The target was the bacterial transcriptional repressor SdpR: MKFNPVLFAKAIADETRQKIMSECCCCWLSVGEIVEKMNVSQPTVSHHLAILREAGLVNVREEGKQTFYSLNQENITVCCGELMLKFAPEEEATKTVLKVINQ

The starting antibody Fv, with heavy chain (HC) and light chain (LC) each numbered sequentially: VH: QVQLQQSGPGLVKPSQTLSLTCGISGDSIGTSKSQWNWLRQSPSRGLEWLGRTEVVGTVFNDYAVSMKSRITINPDTSRNQFSLQLNSVTPEDTAVYYCARGGSEKQPLLTHALGVWGRGTLVTVSS VL: QSVLTQPPSASGTPGQRVTISCSGSSSNIGSNSVNWYQQVPGKPPKLLIYYNVLRPSGVSDRFSGSKSGTSASLAISGLQSEDEADYYCEAYDGSNYVSVFGGGTKLTVL

All structures and binding outcomes here were computed, not measured.

## Step 1: HC 35, HC 111 and LC 32

The first variant had tyrosine in place of HC Gln35, leucine in place of HC Thr111 and histidine in place of LC Asn32. Only Thr111, in CDR-H3, had a steady contact, against target Glu74.

It was predicted to be a better binder than the starting design and became the parent. The pose shifted: Leu111 packed against target Gln73 and Glu74, His32 hydrogen-bonded to Glu74, and Tyr35 grazed Cys26 and Cys27. Elsewhere, HC Lys33 and Thr58 gained hydrogen bonds while HC Glu54 lost one. Enclosing Glu74 more fully may have helped, though no single substitution could be credited.

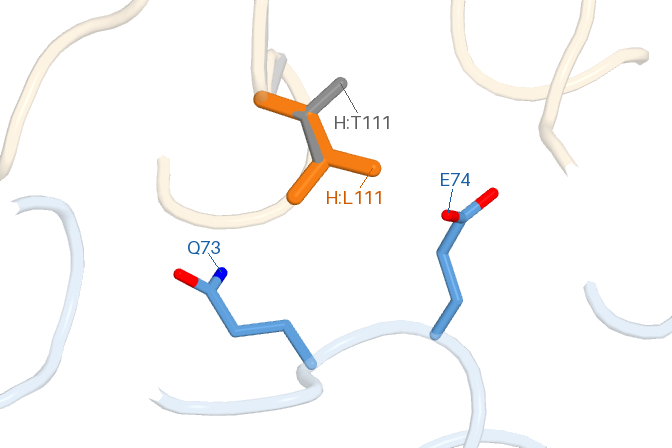
Leucine in place of HC Thr111 by target Gln73 and Glu74, with the old binder laid onto the new pose (old side chain gray, new orange, target blue). Dashes in these pictures mark polar contacts in a single prediction; the description keeps to bonds found in a majority of the models.

## Step 2: HC 35 and LC 53

Next came proline in place of HC Tyr35, which grazed target Cys26 and Cys27, and isoleucine in place of LC Val53, which packed against target Lys99 and Val100.

The calculations indicated that the pair strongly disfavored complex formation. No reliable pose emerged. Proline may have distorted CDR-H1, but the isoleucine could not be cleared.

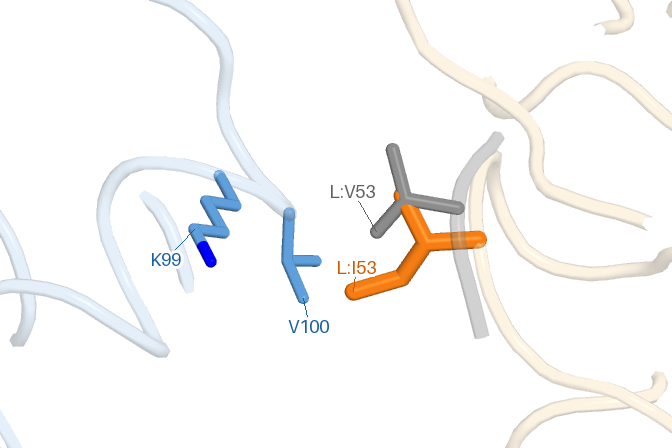
Isoleucine in place of LC Val53, with target Lys99 and Val100.

## Step 3: HC 58 and LC 53

This step put tyrosine in place of HC Thr58 and aspartate in place of LC Val53. Thr58 had hydrogen-bonded to target Glu33 through both backbone and side chain, and rested on Phe68; Val53 lay against target Lys99 and Val100.

Predicted binding came out far weaker than for the parent, and the complex could not be placed with confidence. A bulky ring at the threonine's site or a charge beside target Val100 could each have been responsible.

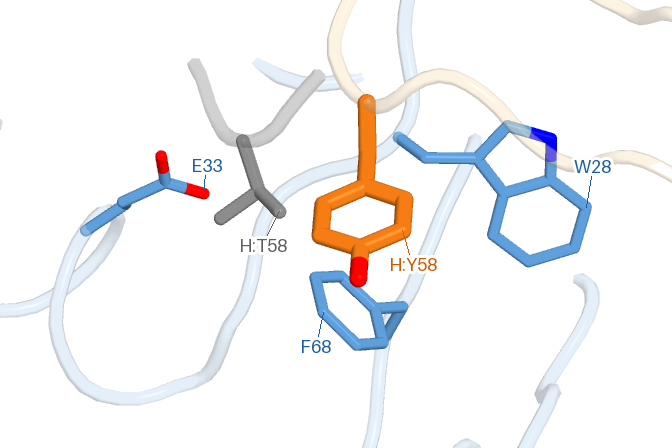
Tyrosine in place of HC Thr58, with target Trp28, Glu33 and Phe68.

## Step 4: HC 56

The sole substitution was glycine in place of HC Val56, a CDR-H2 residue packed against target Cys27.

This variant bound better in the model and became the parent. Gly56 only skimmed target Cys27, Leu29 and Lys37, and HC Pro108 lost a backbone hydrogen bond to Gln73, so contacts did not explain the gain. Perhaps glycine let the loop adopt a more comfortable conformation.

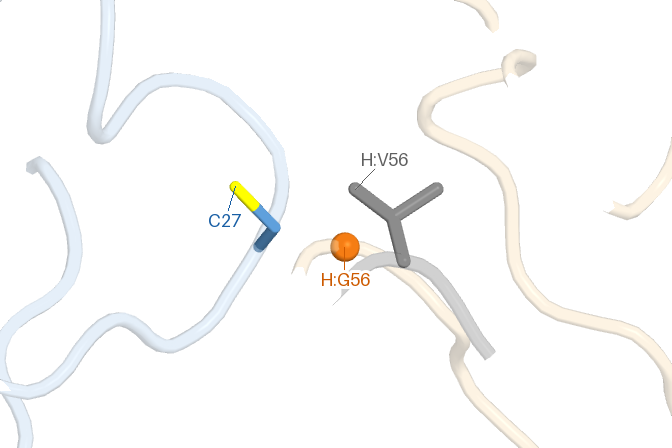
Glycine in place of HC Val56, with target Cys27.

## Step 5: HC 56 and LC 33

Aspartate in place of HC Gly56 was combined with proline in place of LC Ser33. The glycine had skimmed target Cys27, Leu29 and Lys37, and the serine's backbone hydrogen-bonded to target Glu74.

The variant was a far weaker predicted binder, with no trustworthy pose. Proline lacks the amide hydrogen that a backbone donates to a carboxylate, and aspartate may have crowded CDR-H2.

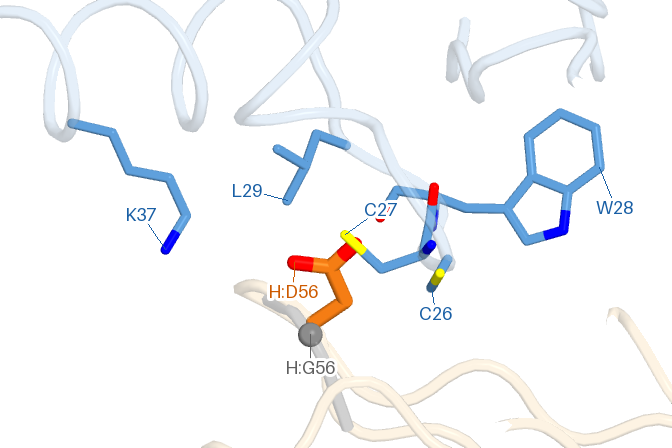
Aspartate in place of HC Gly56, laid onto the earlier pose, with target Cys26, Cys27, Trp28, Leu29 and Lys37.

## Step 6: HC 35, LC 53 and LC 97

This variant carried valine in place of HC Tyr35, isoleucine in place of LC Val53 and phenylalanine in place of LC Tyr97. On the target, Tyr35 had grazed Cys26 and Cys27, Val53 touched Val100, and Tyr97 lay against Trp28 and Arg61.

It was expected to stick far worse than the parent. Ile53 and Phe97 kept their partners, but Val35 made no steady contact, and HC Lys33 lost its hold on target Glu23 and Cys27. Tyr35 may have supported CDR-H1, although both variants replacing it also carried Ile53.

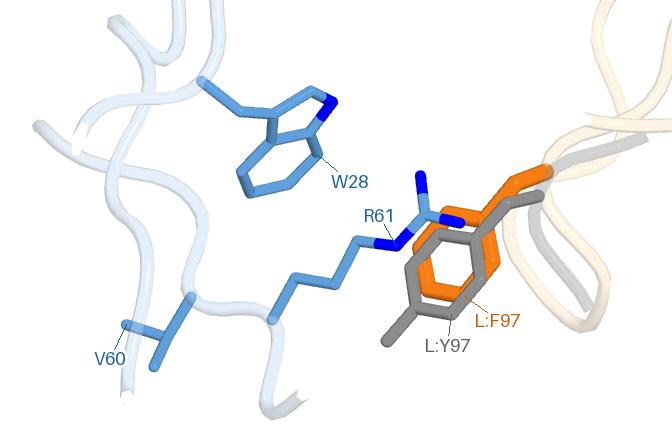
Phenylalanine in place of LC Tyr97, with target Trp28, Val60 and Arg61.

## Step 7: HC 111

Glycine was tried in place of HC Leu111, which packed against target Gln73 and Glu74.

The variant was a worse predicted binder than the parent. Gly111 made no steady contact, suggesting that leucine's cover over the aliphatic parts of those polar side chains mattered.

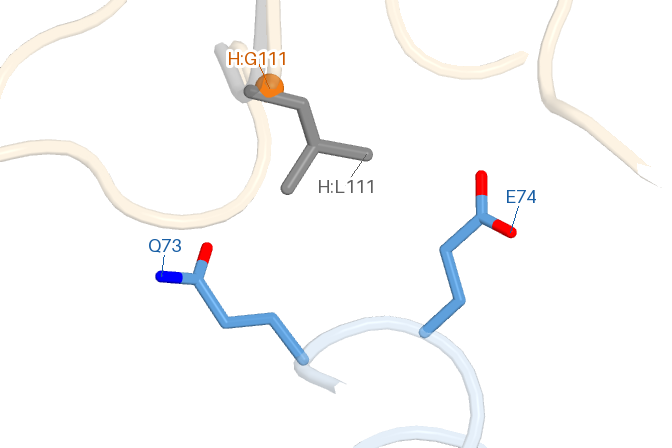
Glycine in place of HC Leu111, with target Gln73 and Glu74.

## Step 8: HC 57

Here proline went in place of HC Gly57, which lightly touched target Leu29 and Glu33.

The calculations indicated that this disfavored complex formation. Pro57 packed against Leu29, but HC Lys33 lost its contacts with target Glu23 and Cys27, and HC Glu54 left Cys27. A stiffer loop probably bought one contact at its neighbors' expense.

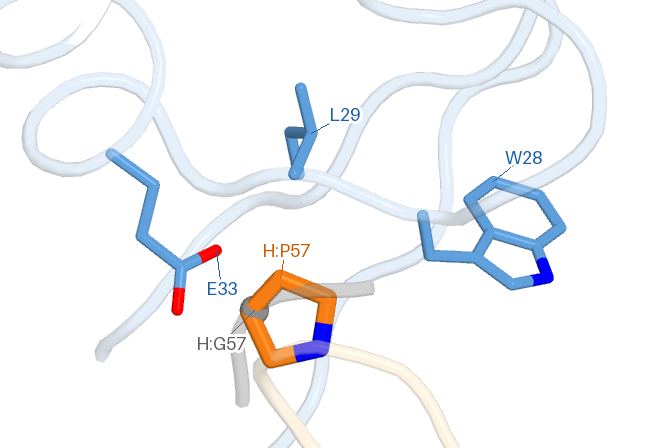
Proline in place of HC Gly57, with target Trp28, Leu29 and Glu33.

## Step 9: HC 108 and LC 51

Serine in place of HC Pro108 accompanied isoleucine in place of LC Tyr51. The proline had packed against target Gln73, and the tyrosine bridged Glu74 and Val100.

Computed binding came out far weaker. Ser108 only brushed target Cys25 and Gln73, Ile51 kept just Val100, and HC Leu109 left Thr77. New hydrogen bonds from LC Ser33 and Asn52 apparently could not offset the thinner packing along this helix.

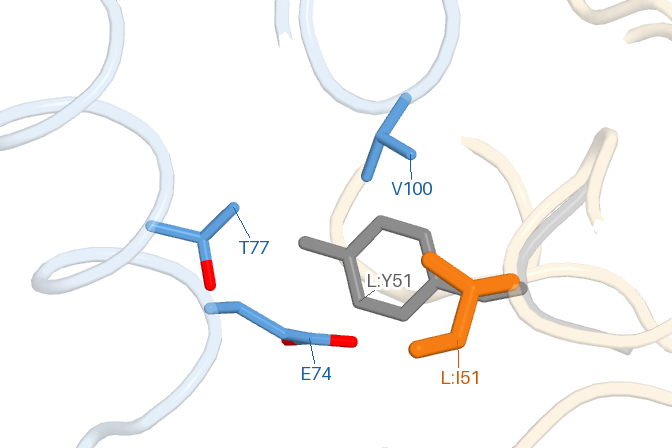
Isoleucine in place of LC Tyr51, with target Glu74, Thr77 and Val100.

## Step 10: HC 54 and HC 60

CDR-H2 received threonine in place of HC Glu54 and methionine in place of HC Phe60. Glu54 had rested on target Cys27, and Phe60 on Trp28, Arg61, Glu63 and Phe68.

The model had this variant binding better, and it became the parent. Thr54 lightly touched target Cys26, Cys27 and Trp28, while Met60 kept all the phenylalanine's partners except Arg61. Since contacts thinned, the gain may have come from removing a partly buried charge or from methionine's more adaptable fit.

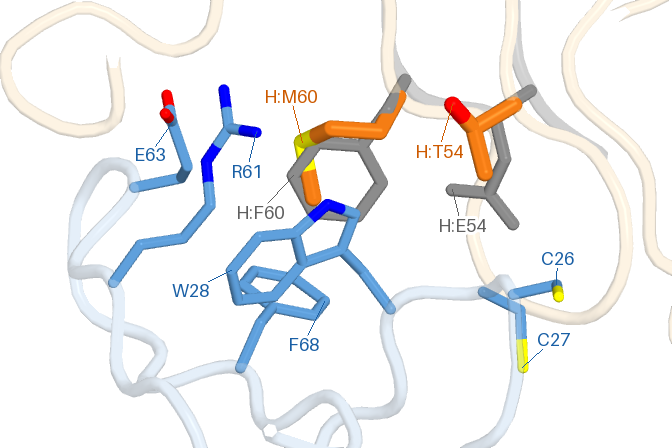
Methionine in place of HC Phe60 and threonine in place of HC Glu54, with target Cys26, Cys27, Trp28, Arg61, Glu63 and Phe68.

## Step 11: LC 52

Threonine was tried in place of LC Asn52, which hydrogen-bonded to the backbone of target Val100.

Predicted binding was about the same, and the parent stayed. Thr52 bonded instead to target Gln103, which LC Lys67 also touched, so one peripheral hydrogen bond seemed to replace another.

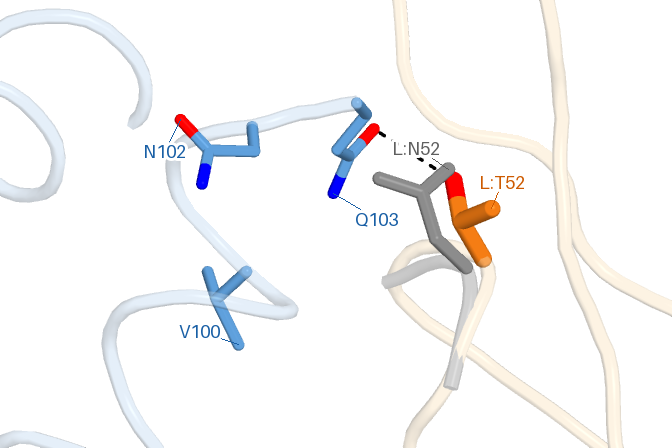
Threonine in place of LC Asn52, with target Val100, Asn102 and Gln103.

## Step 12: HC 34 and HC 60

This step paired methionine in place of HC Ser34, which grazed target Cys26, with glutamine in place of HC Met60, which packed against target Trp28, Glu63 and Phe68.

The variant was expected to stick far worse than the parent. Met34 still only grazed Cys26, Gln60 kept only Trp28, and HC Pro108 traded its packing on target Gln73 for a backbone hydrogen bond. A polar amide probably suited the aromatic patch poorly, though either substitution could have contributed.

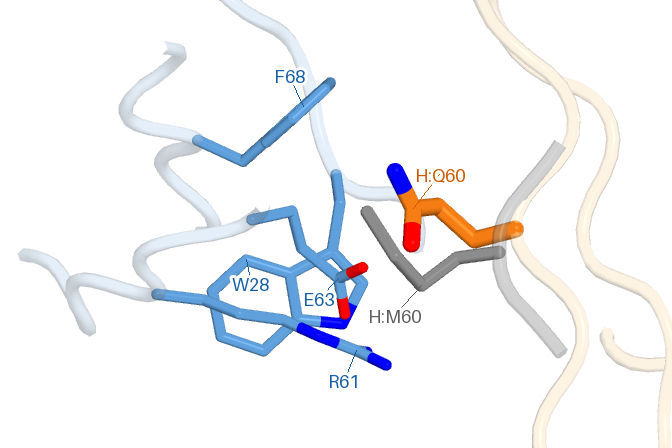
Glutamine in place of HC Met60, with target Trp28, Arg61, Glu63 and Phe68.

## Step 13: HC 56, HC 58 and LC 52

The substitutions were proline in place of HC Gly56, alanine in place of HC Thr58 and aspartate in place of LC Asn52. On the target, Gly56 had skimmed Cys27, Leu29 and Lys37, Thr58 held Glu33 and Phe68, and Asn52 bonded to the Val100 backbone.

This was a worse predicted binder. Pro56 made only glancing contacts, Ala58 kept the backbone bond and packing but lost the side-chain bond to Glu33, and Asp52 merely rested on target Gln103. Lost hydrogen bonds or a stiffer loop could have explained the decline.

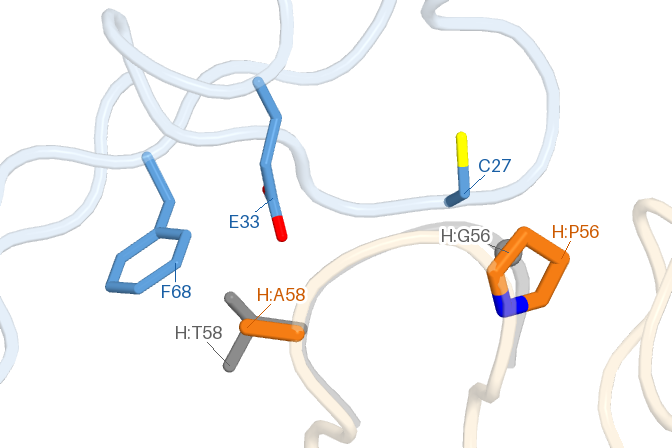
Alanine in place of HC Thr58 and proline in place of HC Gly56, with target Cys27, Glu33 and Phe68.

## Step 14: LC 31

Isoleucine went in place of LC Ser31, a CDR-L1 residue just within reach of target Glu74.

The calculations found it roughly neutral toward complex formation, and the parent was retained. Ile31 was equally marginal, presumably too far out to matter.

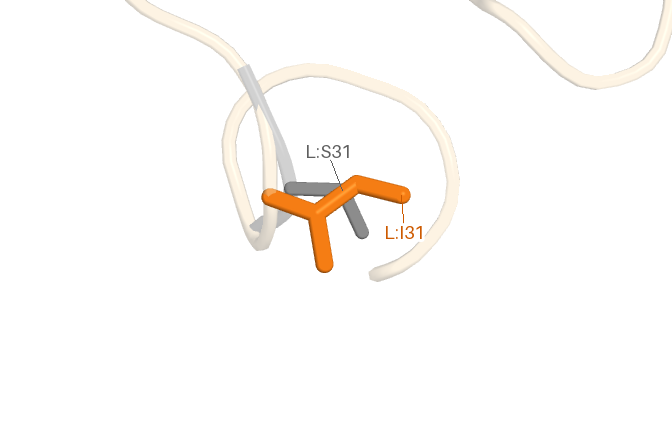
Isoleucine in place of LC Ser31, with no target residue close enough to be drawn.

## Step 15: HC 60

Glutamine in place of HC Met60 was now tried alone, at the contact with target Trp28, Glu63 and Phe68.

Predicted binding came out weaker than for the parent. Gln60 again kept only Trp28, consistent with a need for nonpolar packing here. The steeper fall in step 12 suggested that Met34 had added its own cost.

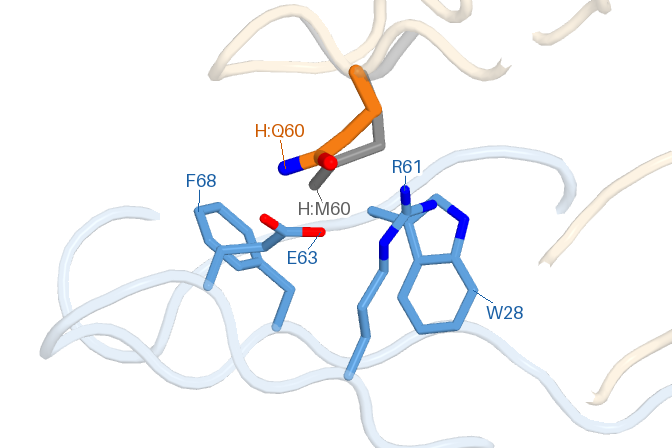
Glutamine in place of HC Met60, with target Trp28, Arg61, Glu63 and Phe68.

## What the predictions favored

The best design came from step 10 and carried HC Tyr35, Thr54, Gly56, Met60 and Leu111 with LC His32. It had a confidently modelled interface and was predicted to bind far better than the start.

Its sequence was: VH: QVQLQQSGPGLVKPSQTLSLTCGISGDSIGTSKSYWNWLRQSPSRGLEWLGRTTVGGTVMNDYAVSMKSRITINPDTSRNQFSLQLNSVTPEDTAVYYCARGGSEKQPLLLHALGVWGRGTLVTVSS VL: QSVLTQPPSASGTPGQRVTISCSGSSSNIGSHSVNWYQQVPGKPPKLLIYYNVLRPSGVSDRFSGSKSGTSASLAISGLQSEDEADYYCEAYDGSNYVSVFGGGTKLTVL

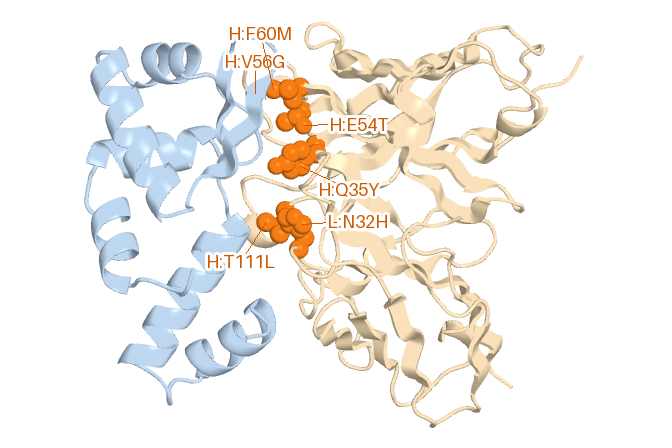
The final complex, with the target pale blue, the binder pale orange and side chains that differ from the start as orange spheres.

The predictions favored nonpolar bulk at HC 60, against target Trp28 and Phe68, and at HC 111, against Gln73 and Glu74, along with glycines at HC 56 and 57. Single substitutions supported each of these preferences.

Less directly, they favored surrounding target Glu74 with LC His32, the LC Ser33 backbone and the LC Tyr51 ring, and keeping a hydroxyl at HC 58 for Glu33, tyrosine at HC 35 by Cys26, proline at HC 108 on Gln73 and valine at LC 53 on Val100. Salt bridges from HC Lys33 to target Glu23 and HC Asp62 to Arg61, and LC Tyr97 on Trp28 and Arg61, also carried the interface, though none was tested alone.

LC 31 and 52 each tolerated a substitution. The changes to avoid were glutamine at HC 60, glycine at HC 111 and new prolines in the contact loops, since every variant that introduced one was predicted to bind worse.